Scientist: The target is a lipoyl-binding domain-containing protein from Alphaproteobacteria: MPIEIIMPKVDMDMDSGKLIAWHVGEGGKVEKGAPLFDIETDKAAMEIEAEADGHVHHRVAEGTVVPIGQPVAWLYAEGEAVGPPPTAAPAGSAGRGPV

The starting antibody Fv, numbered sequentially along each chain, is: VH: EVQLVESGGGLVQPGGSLRLSCAASGFTFSSYNMHWVRQAPGKGLEWVARIYTFFRFTRYADSVKGRFTISADTSKNTAYLQMNSLRAEDTAVYYCARDDYTRESRRRGLDYWGQGTLVTVSS VL: DIQMTQSPSSLSASVGDRVTITCRASQDIFRPGKNRLAWYQQKPGKAPKLLIYWGSTLQSGVPSRFSGSGSGTDFTLTISSLQPEDFATYYCQQDLMLPWTFGQGTKVEIK

Co-folded model of the target and the binder:
């Protein structure tokens, strides 16, 4: 079962964040504690570290605004089968599609 | 002139608590991450915790997770380390240090450190 | 966790000598486009002082006799002409991923 990677709440006034950079490519391996993605709010940008080991799939496109708590990608264990995103694609799925 | 001044260290019994402070001046506090790094007597350096002061987003070393809490008060330009359930192995000089977090400038090392404050955990 | 191993643990040298200290990371710490490696100097009773970041970039205000080299897993700090004020312990540190980790230190003694 893949782990959901969500847009974290990093500020009390935050409703959404903009994912501005990935540090790992689609399907890329990441270790716990390594940089995973950058987010930007209207106030500033920050770097988010991976909370577990795995392979990152179904990354939202850089530049996508994502509500707090919504997925930006999924983290798969080594050898875990990669299918479609585990949750039904929301209205923003066109920005997550393969490019 | 960037300055970081730690305070709040002292002698405490195992299982006790202390709160360390790191008062910052000479720079825009919310533009930097603050870190705590400790050094046991005669030993090397161990990273303890980080806070994004603007976002209040925190990370901890596994050895202190659940016992220590890093926080910041931007109105006072001060970072804190609340240390609970202290153990003998937590005995160390505790330094605060800063790190720029902007994309072009991040990971340029801990460029300024405070003088350190000694925490001794002993019966 | 990334382990950082320094060599030697200590050394003695004369003023004017060229001194090298090595640091090895347990995995590649080059990312993205930068070695995620810093060097610090710590004198007795004092806080560490940043010397070098990104493996080879000299921190502002640090004397040019200090230099860093290497990439990936193997790094070197060089003091081209040792001065009396360079008596200290030197630490390398990776900042690629949490927890950030330091080498065990290298004590430099001046004869």
């Amino acid at each position: 079962m893949p782990i959901e990677i969500i847009m974290p709440k990093v500020d009390m006034d935050m409703d959404s964040g903009k994912l501005i950079a990935w540090h790992v490519g689609e399907g890329g391996k990441v270790e716990k504690g390594a940089p995973l993605f950058d987010i930007e709010t209207d106030k500033a940008a920050m770097e988010i570290e991976a909370e577990a080991d795995g392979h990152v799939h179904h990354r939202v496109a850089e530049g996508t605004v994502v509500p707090i708590g919504q997925p930006v990608a999924w983290l798969y264990a080594e050898g875990e089968a990669v299918g479609p995103p585990p949750t039904a694609a929301p209205a923003g799925s066109a920005g997550r599609g393969p490019v | 002139e960037v300055q970081l001044v730690e305070s709040g260290g002292g002698l405490v019994q195992p299982g006790g608590s202390l709160r360390l402070s790191c008062a910052a001046s000479g720079f825009t506090f919310s533009s930097y991450n603050m870190h705590w790094v400790r050094q046991a007597p005669g030993k090397g350096l161990e990273w303890v915790a980080r806070i994004y002061t603007f976002f209040r987003f925190t990370r901890y070393a596994d050895s202190v997770k659940g016992r220590f809490t890093i926080s910041a008060d931007t109105s006072k330009n001060t970072a804190y380390l609340q240390m609970n359930s202290l153990r003998a192995e937590d005995t160390a000089v505790y330094y605060c240090a800063r790190d720029d977090y902007t994309r072009e400038s991040r990971r340029r090392g801990l460029d300024y450190w405070g003088q350190g404050t000694l925490v001794t955990v002993s019966s | 966790d990334i382990q950082m191993t320094q060599s030697p643990s200590s050394l003695s040298a004369s003023v004017g000598d060229r001194v090298t200290i090595t640091c090895r990371a347990s995995q590649d710490i080059f990312r993205p486009g930068k070695n995620r490696l810093a060097w610090y100097q710590q004198k007795p009773g004092k806080a560490p002082k940043l010397l070098i970041y990104w493996g080879s970039t000299l921190q502002s205000g640090v004397p040019s006799r200090f230099s860093g080299s290497g990439s990936g897993t193997d790094f070197t700090l060089t003091i081209s002409s040792l001065q009396p004020e360079d008596f200290a312990t030197y630490y390398c540190q990776q900042d690629l991923m949490l927890p950030w980790t330091f080498g065990q230190g290298t004590k430099v003694e001046i004869k």

Colleague: Every structure and outcome here is computed, not measured.

Scientist: The first step is H:F55I, in the heavy chain's CDR-H2. The phenylalanine rests against target residues V10, A44, A45 and M46. What happens?

Colleague: The edit is predicted to be deleterious, and no reliable pose emerges. A smaller, branched side chain probably covers this hydrophobic patch less well than a flat ring.

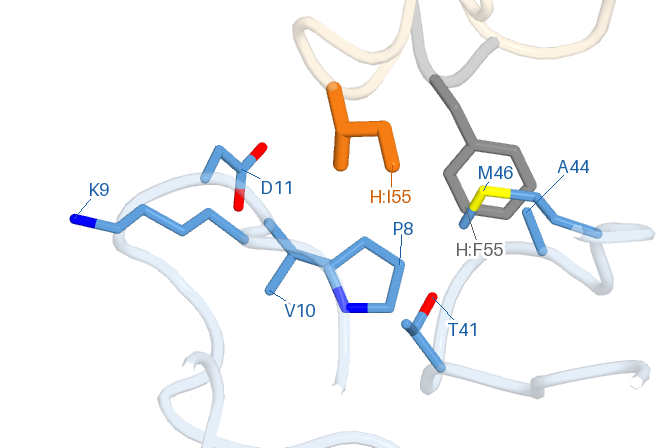
H:F55I near target V10, A44 and M46, with the old side chain gray, the new one orange and target residues blue. In every panel, a dashed line is a polar contact in that particular model; the discussion ignores those that don't recur across predictions.

Scientist: And H:R50Y/L:L98E? H:R50 forms a salt bridge with target E49, while the light chain's L:L98 touches E49 and shares a backbone hydrogen bond with target G33.

Colleague: The pair is predicted to be strongly deleterious, leaving the binding mode uncertain. Removing a positive charge and adding a negative one beside E49 may create repulsion.

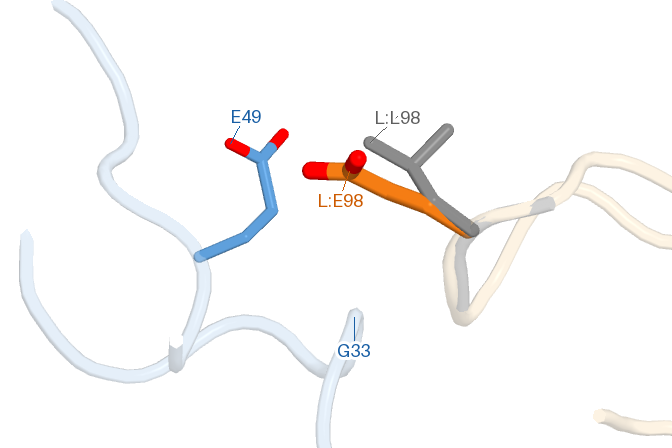
L:L98E beside target G33 and E49.

Scientist: What about H:F55L/H:R56K/H:R106L/L:Q27L? H:F55 covers the hydrophobic patch, H:R56 grazes target V10, H:R106 pairs with D38 and E47, and L:Q27 hydrogen-bonds to E31.

Colleague: Strongly deleterious, by the prediction, with no dependable pose. The ring and several polar contacts go together, so no single edit can be blamed.

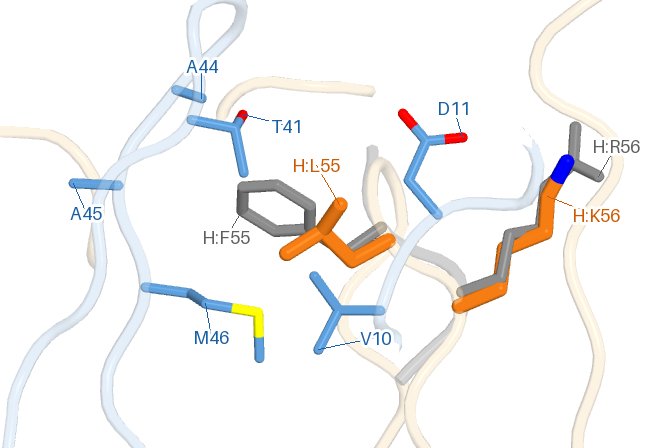
H:F55L/H:R56K near target V10, D11 and M46.

Scientist: L:R36, in CDR-L1, has no consistent target contact. How does L:R36Y fare?

Colleague: It is predicted to be strongly deleterious, and the complex becomes uncertain. The contacts don't explain this, though positive charge may help near such an acidic surface.

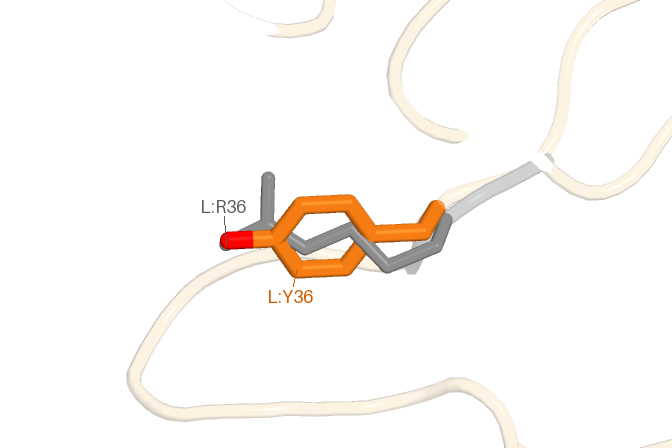
L:R36Y, with no target residue close enough to be drawn.

Scientist: Next is L:L98Y, in CDR-L3, replacing the leucine against target G33 and E49.

Colleague: This is predicted to be strongly beneficial and becomes the parent sequence. The tyrosine only brushes E49, but the pose shifts: H:F54 now meets target D11, and H:Y101 packs against and hydrogen-bonds to D38. The H:R50 salt bridge and the H:F57 contact with I48 disappear, as does a close approach of like charges between H:K65 and target K32. The gain probably comes from this repositioning.

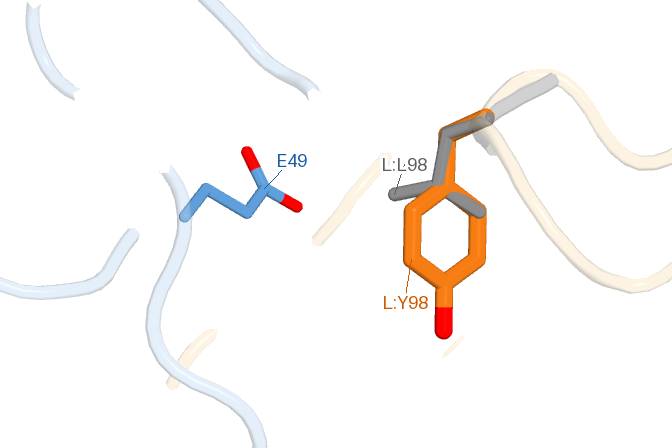
L:L98Y beside target E49.

Scientist: Then H:Y52R/H:F54W/H:Y101I/L:L96V? H:Y52 contacts target M46 and the E47 backbone, and H:F54 touches D11, K43 and A44. H:Y101 lies over D38, A45 and M46, hydrogen-bonding to D38 and the M46 and E47 backbone. L:L96 meets P35.

Colleague: Together they are predicted to be strongly deleterious, without a trustworthy pose. Changing so many aromatics around the target's A45 to E47 strand may spoil the fit.

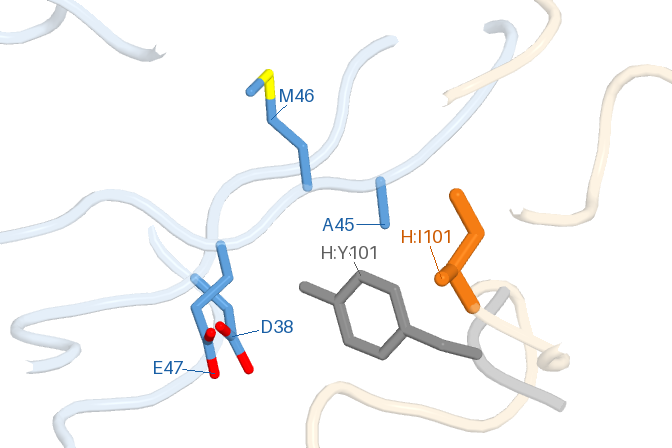
H:Y101I near target D38, A45, M46 and E47.

Scientist: What does H:S31D do? That CDR-H1 serine makes no lasting target contact.

Colleague: The predicted effect is strongly deleterious. The aspartate finds no steady partner either. H:Y101 loses its backbone hydrogen bonds and H:R103 leaves target D42, while L:R36 gains a hydrogen bond to H23. The effect looks indirect, and its cause is unclear.

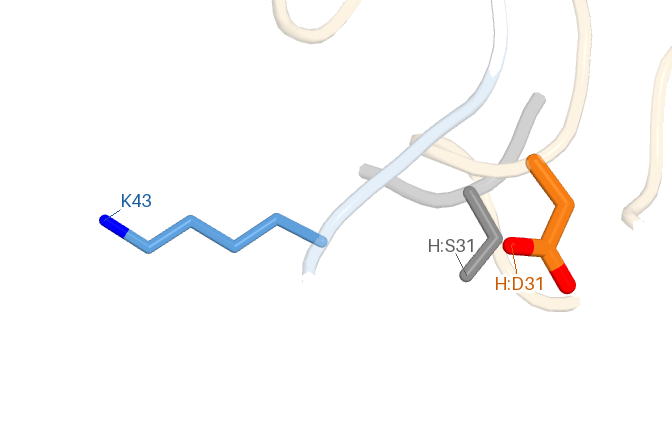
H:S31D near target K43.

Scientist: Consider H:F54H/H:F57K/H:Y101F/H:R106S. H:F54 touches target D11, K43 and A44, H:F57 covers V10 and M46, H:Y101 bonds to D38 and the strand backbone, and H:R106 now leans on I20.

Colleague: The set is predicted to be beneficial, and all four edits carry forward. H:H54 hydrogen-bonds to D11 while keeping K43 and A44, and H:K57 still lies against M46. H:F101 covers D38 and A45 to E47 without the tyrosine's hydrogen bonds, and H:S106 has no steady partner. Elsewhere, H:F55 gains D11 and L:M97 gains G33. A polar ring may suit D11 better, but no edit is isolated.

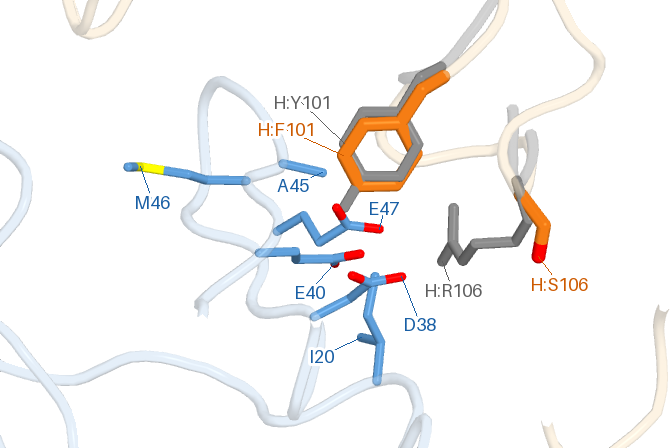
H:Y101F/H:R106S with target I20, D38, M46 and E47.

Scientist: What about H:S31D/L:L96Y? The serine has no regular contact, and the leucine sits against target P35.

Colleague: This step is predicted to be beneficial, so both edits join the parent sequence. L:Y96 hydrogen-bonds to target E31 and rests on A34, while H:D31 skims K43. H:S106 gains a bond to D38, and L:R31 reaches H23 and the P35 backbone, though H:R103 loses contacts, including its E40 salt bridge. Since H:S31D alone is deleterious in the earlier parent, the tyrosine's reach and hydroxyl are the likelier help.

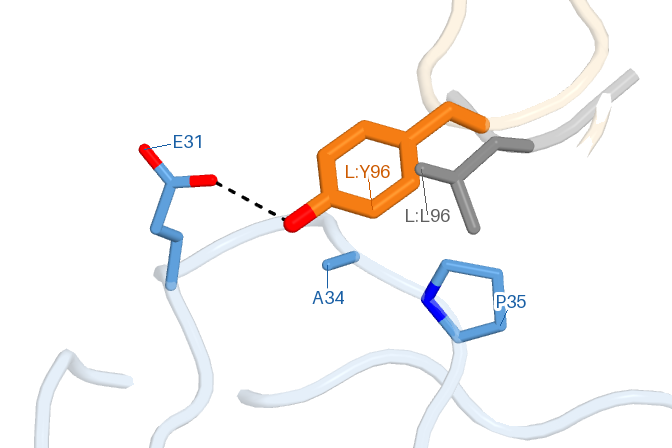
L:L96Y beside target E31, A34 and P35.

Scientist: And L:Q27R/L:Y96L? Both current residues hydrogen-bond to target E31, and the tyrosine also touches A34.

Colleague: The prediction is strongly deleterious. L:R27 forms a salt bridge with E31, but L:L96 hardly reaches P35, and the contacts of H:S106 with D38, L:R36 with P35 and L:M97 with E31 vanish. The new charge pair apparently cannot make up for the tyrosine.

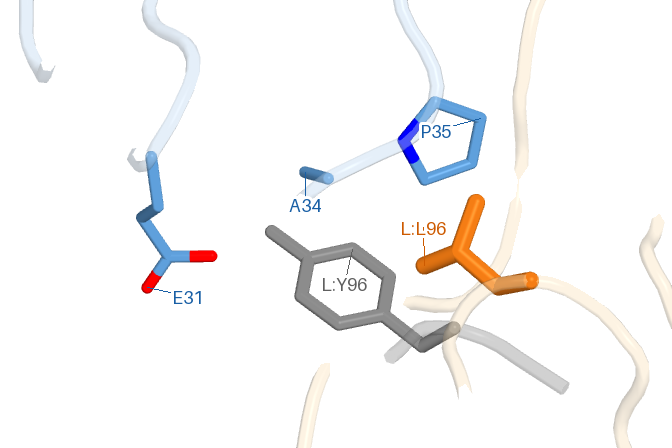
L:Y96L beside target E31, A34 and P35.

Scientist: H:Y52M replaces the ring that lies on target M46 and hydrogen-bonds to the E47 backbone. What follows?

Colleague: It is predicted to be strongly deleterious, with no settled pose. Methionine has neither ring nor hydroxyl, and this strand probably needs one or both.

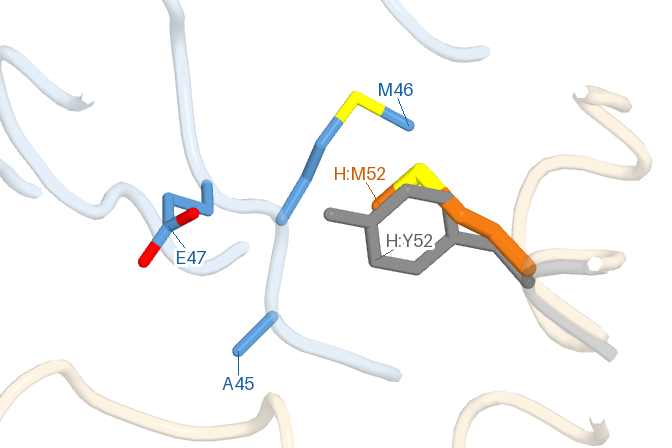
H:Y52M near target A45, M46 and E47.

Scientist: H:F55Y/H:F101Y adds two hydroxyls. H:F55 now contacts target V10, D11, T41 and A44 to M46, while H:F101 covers D38 and A45 to E47.

Colleague: That pair is predicted to be strongly deleterious, and placement becomes unreliable. Earlier parents accommodate H:Y101, so I suspect the hydroxyl on H:Y55, which may crowd a largely nonpolar site.

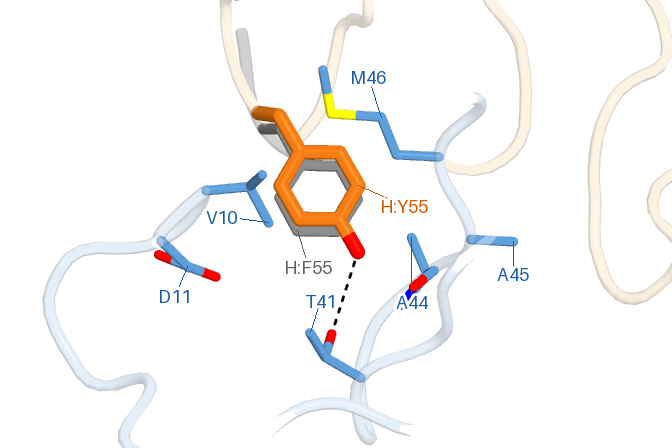
H:F55Y among target V10, D11, T41 and M46.

Scientist: How about H:F55E/L:Y96L? These replace the ring on that same patch and the tyrosine contacting target E31 and A34.

Colleague: A strongly deleterious effect is predicted, with no clear binding mode. Burying a carboxylate near target D11 is probably costly, and losing the tyrosine may add to it.

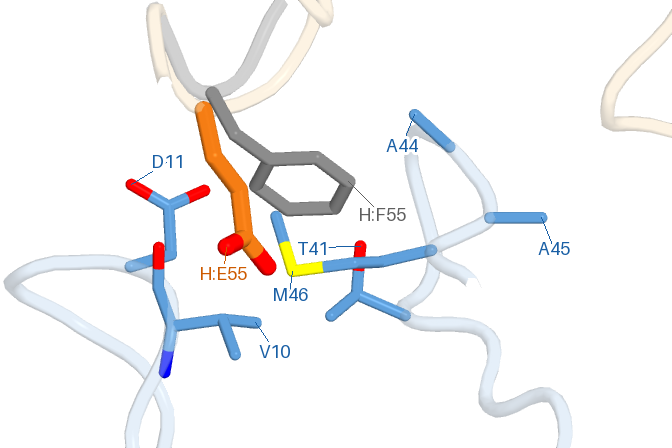
H:F55E among target V10, D11, A44 and M46.

Scientist: Take H:N33L/H:F55L/H:R59M/L:D28L. H:N33 grazes target A45, H:F55 fills the patch, H:R59 forms a salt bridge with E49, and L:D28 just reaches E31.

Colleague: These are predicted to be strongly deleterious. The pose shifts, H:L55 keeps only V10, D11 and M46, H:M59 scarcely meets E49, and the other two leucines make no steady contact. Hydrogen bonds from H:H54, H:S106 and L:R31 also go. Thinner packing and the lost charge pair may both contribute.

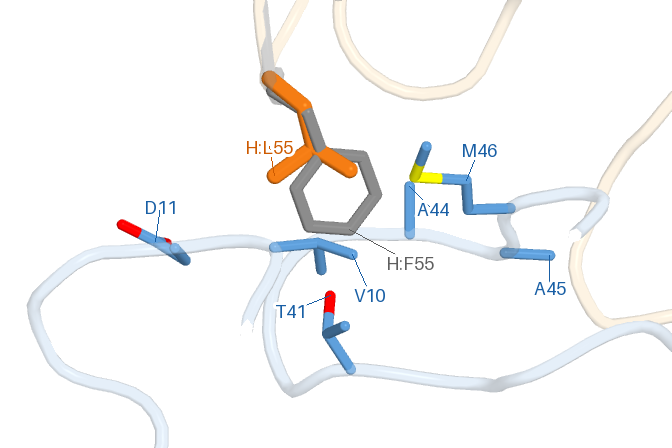
H:F55L with target V10, D11, A45 and M46.

Scientist: And H:S30Y/H:R59P/L:Q27F/L:R36T? H:S30 brushes target K43 and A44, H:R59 pairs with E49, L:Q27 bonds to E31, and L:R36 now touches P35 and pairs with E47.

Colleague: Strongly deleterious in the prediction, with the pose unresolved. Three target glutamates lose polar partners, and proline may distort CDR-H2, but these effects can't be separated.

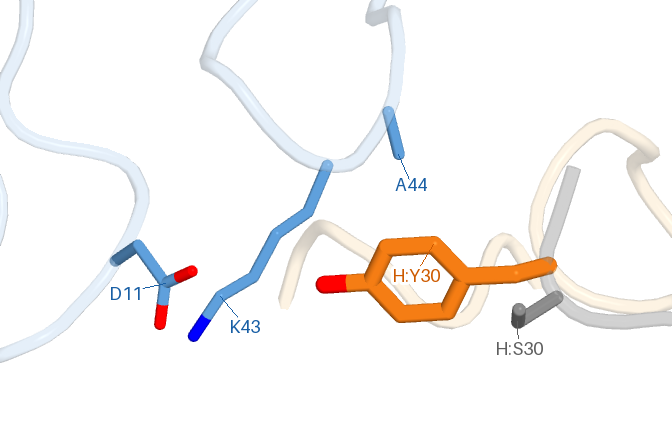
H:S30Y near target D11, K43 and A44.

Scientist: What of H:F55L/H:T102V? The phenylalanine spans the patch around target V10 and M46, and the threonine lightly touches A45.

Colleague: The combination is predicted to be strongly deleterious and gives no convincing pose. Losing the ring is the likelier cause, given the other H:F55 edits, though valine may contribute.

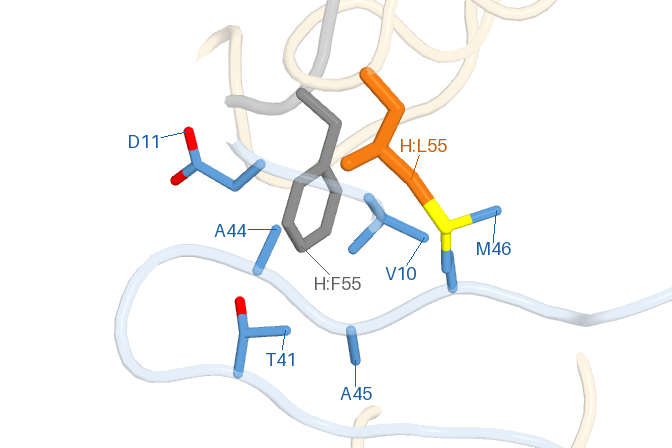
H:F55L among target V10, T41, A44 and M46.

Scientist: Which design comes out best overall?

Colleague: The one carrying H:S31D/H:F54H/H:F57K/H:Y101F/H:R106S/L:L96Y/L:L98Y. It is predicted to be far better than the start, with a confidently modelled interface: VH: EVQLVESGGGLVQPGGSLRLSCAASGFTFSDYNMHWVRQAPGKGLEWVARIYTHFRKTRYADSVKGRFTISADTSKNTAYLQMNSLRAEDTAVYYCARDDFTRESSRRGLDYWGQGTLVTVSS VL: DIQMTQSPSSLSASVGDRVTITCRASQDIFRPGKNRLAWYQQKPGKAPKLLIYWGSTLQSGVPSRFSGSGSGTDFTLTISSLQPEDFATYYCQQDYMYPWTFGQGTKVEIK

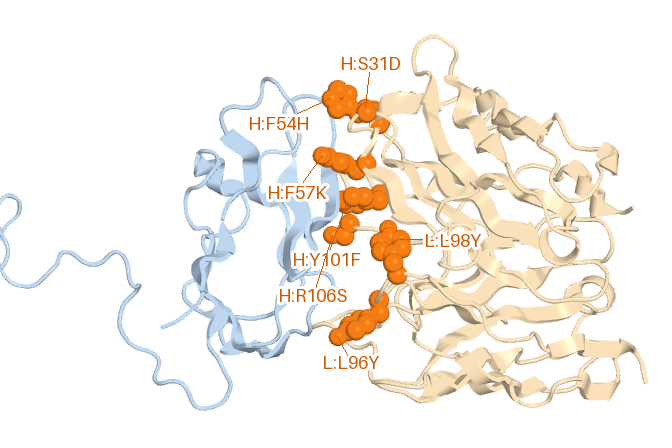
The whole final complex, with the target pale blue, the binder pale orange and side chains that differ from the start as orange spheres.

Scientist: So what does this target want from a binder?

Colleague: The predictions favor aromatic rings around target V10 and A44 to E47: phenylalanine at H:55 and tyrosine at H:52, each supported by a single edit. Tyrosine at L:98 also helps alone, apparently by changing the pose. With less certainty, because they arrive in groups, the predictions favor phenylalanine at H:101, histidine at H:54 facing D11, and tyrosine at L:96 facing E31.

Around that core, they favor positive or hydrogen-bonding partners for the target's acids: H:R59 for E49, H:R107 and L:R36 for E47, H:S106 for D38 and L:Q27 for E31. They disfavor aliphatic replacements for the core rings, probably a hydroxyl or charge at H:55, and stripping polar partners from those glutamates.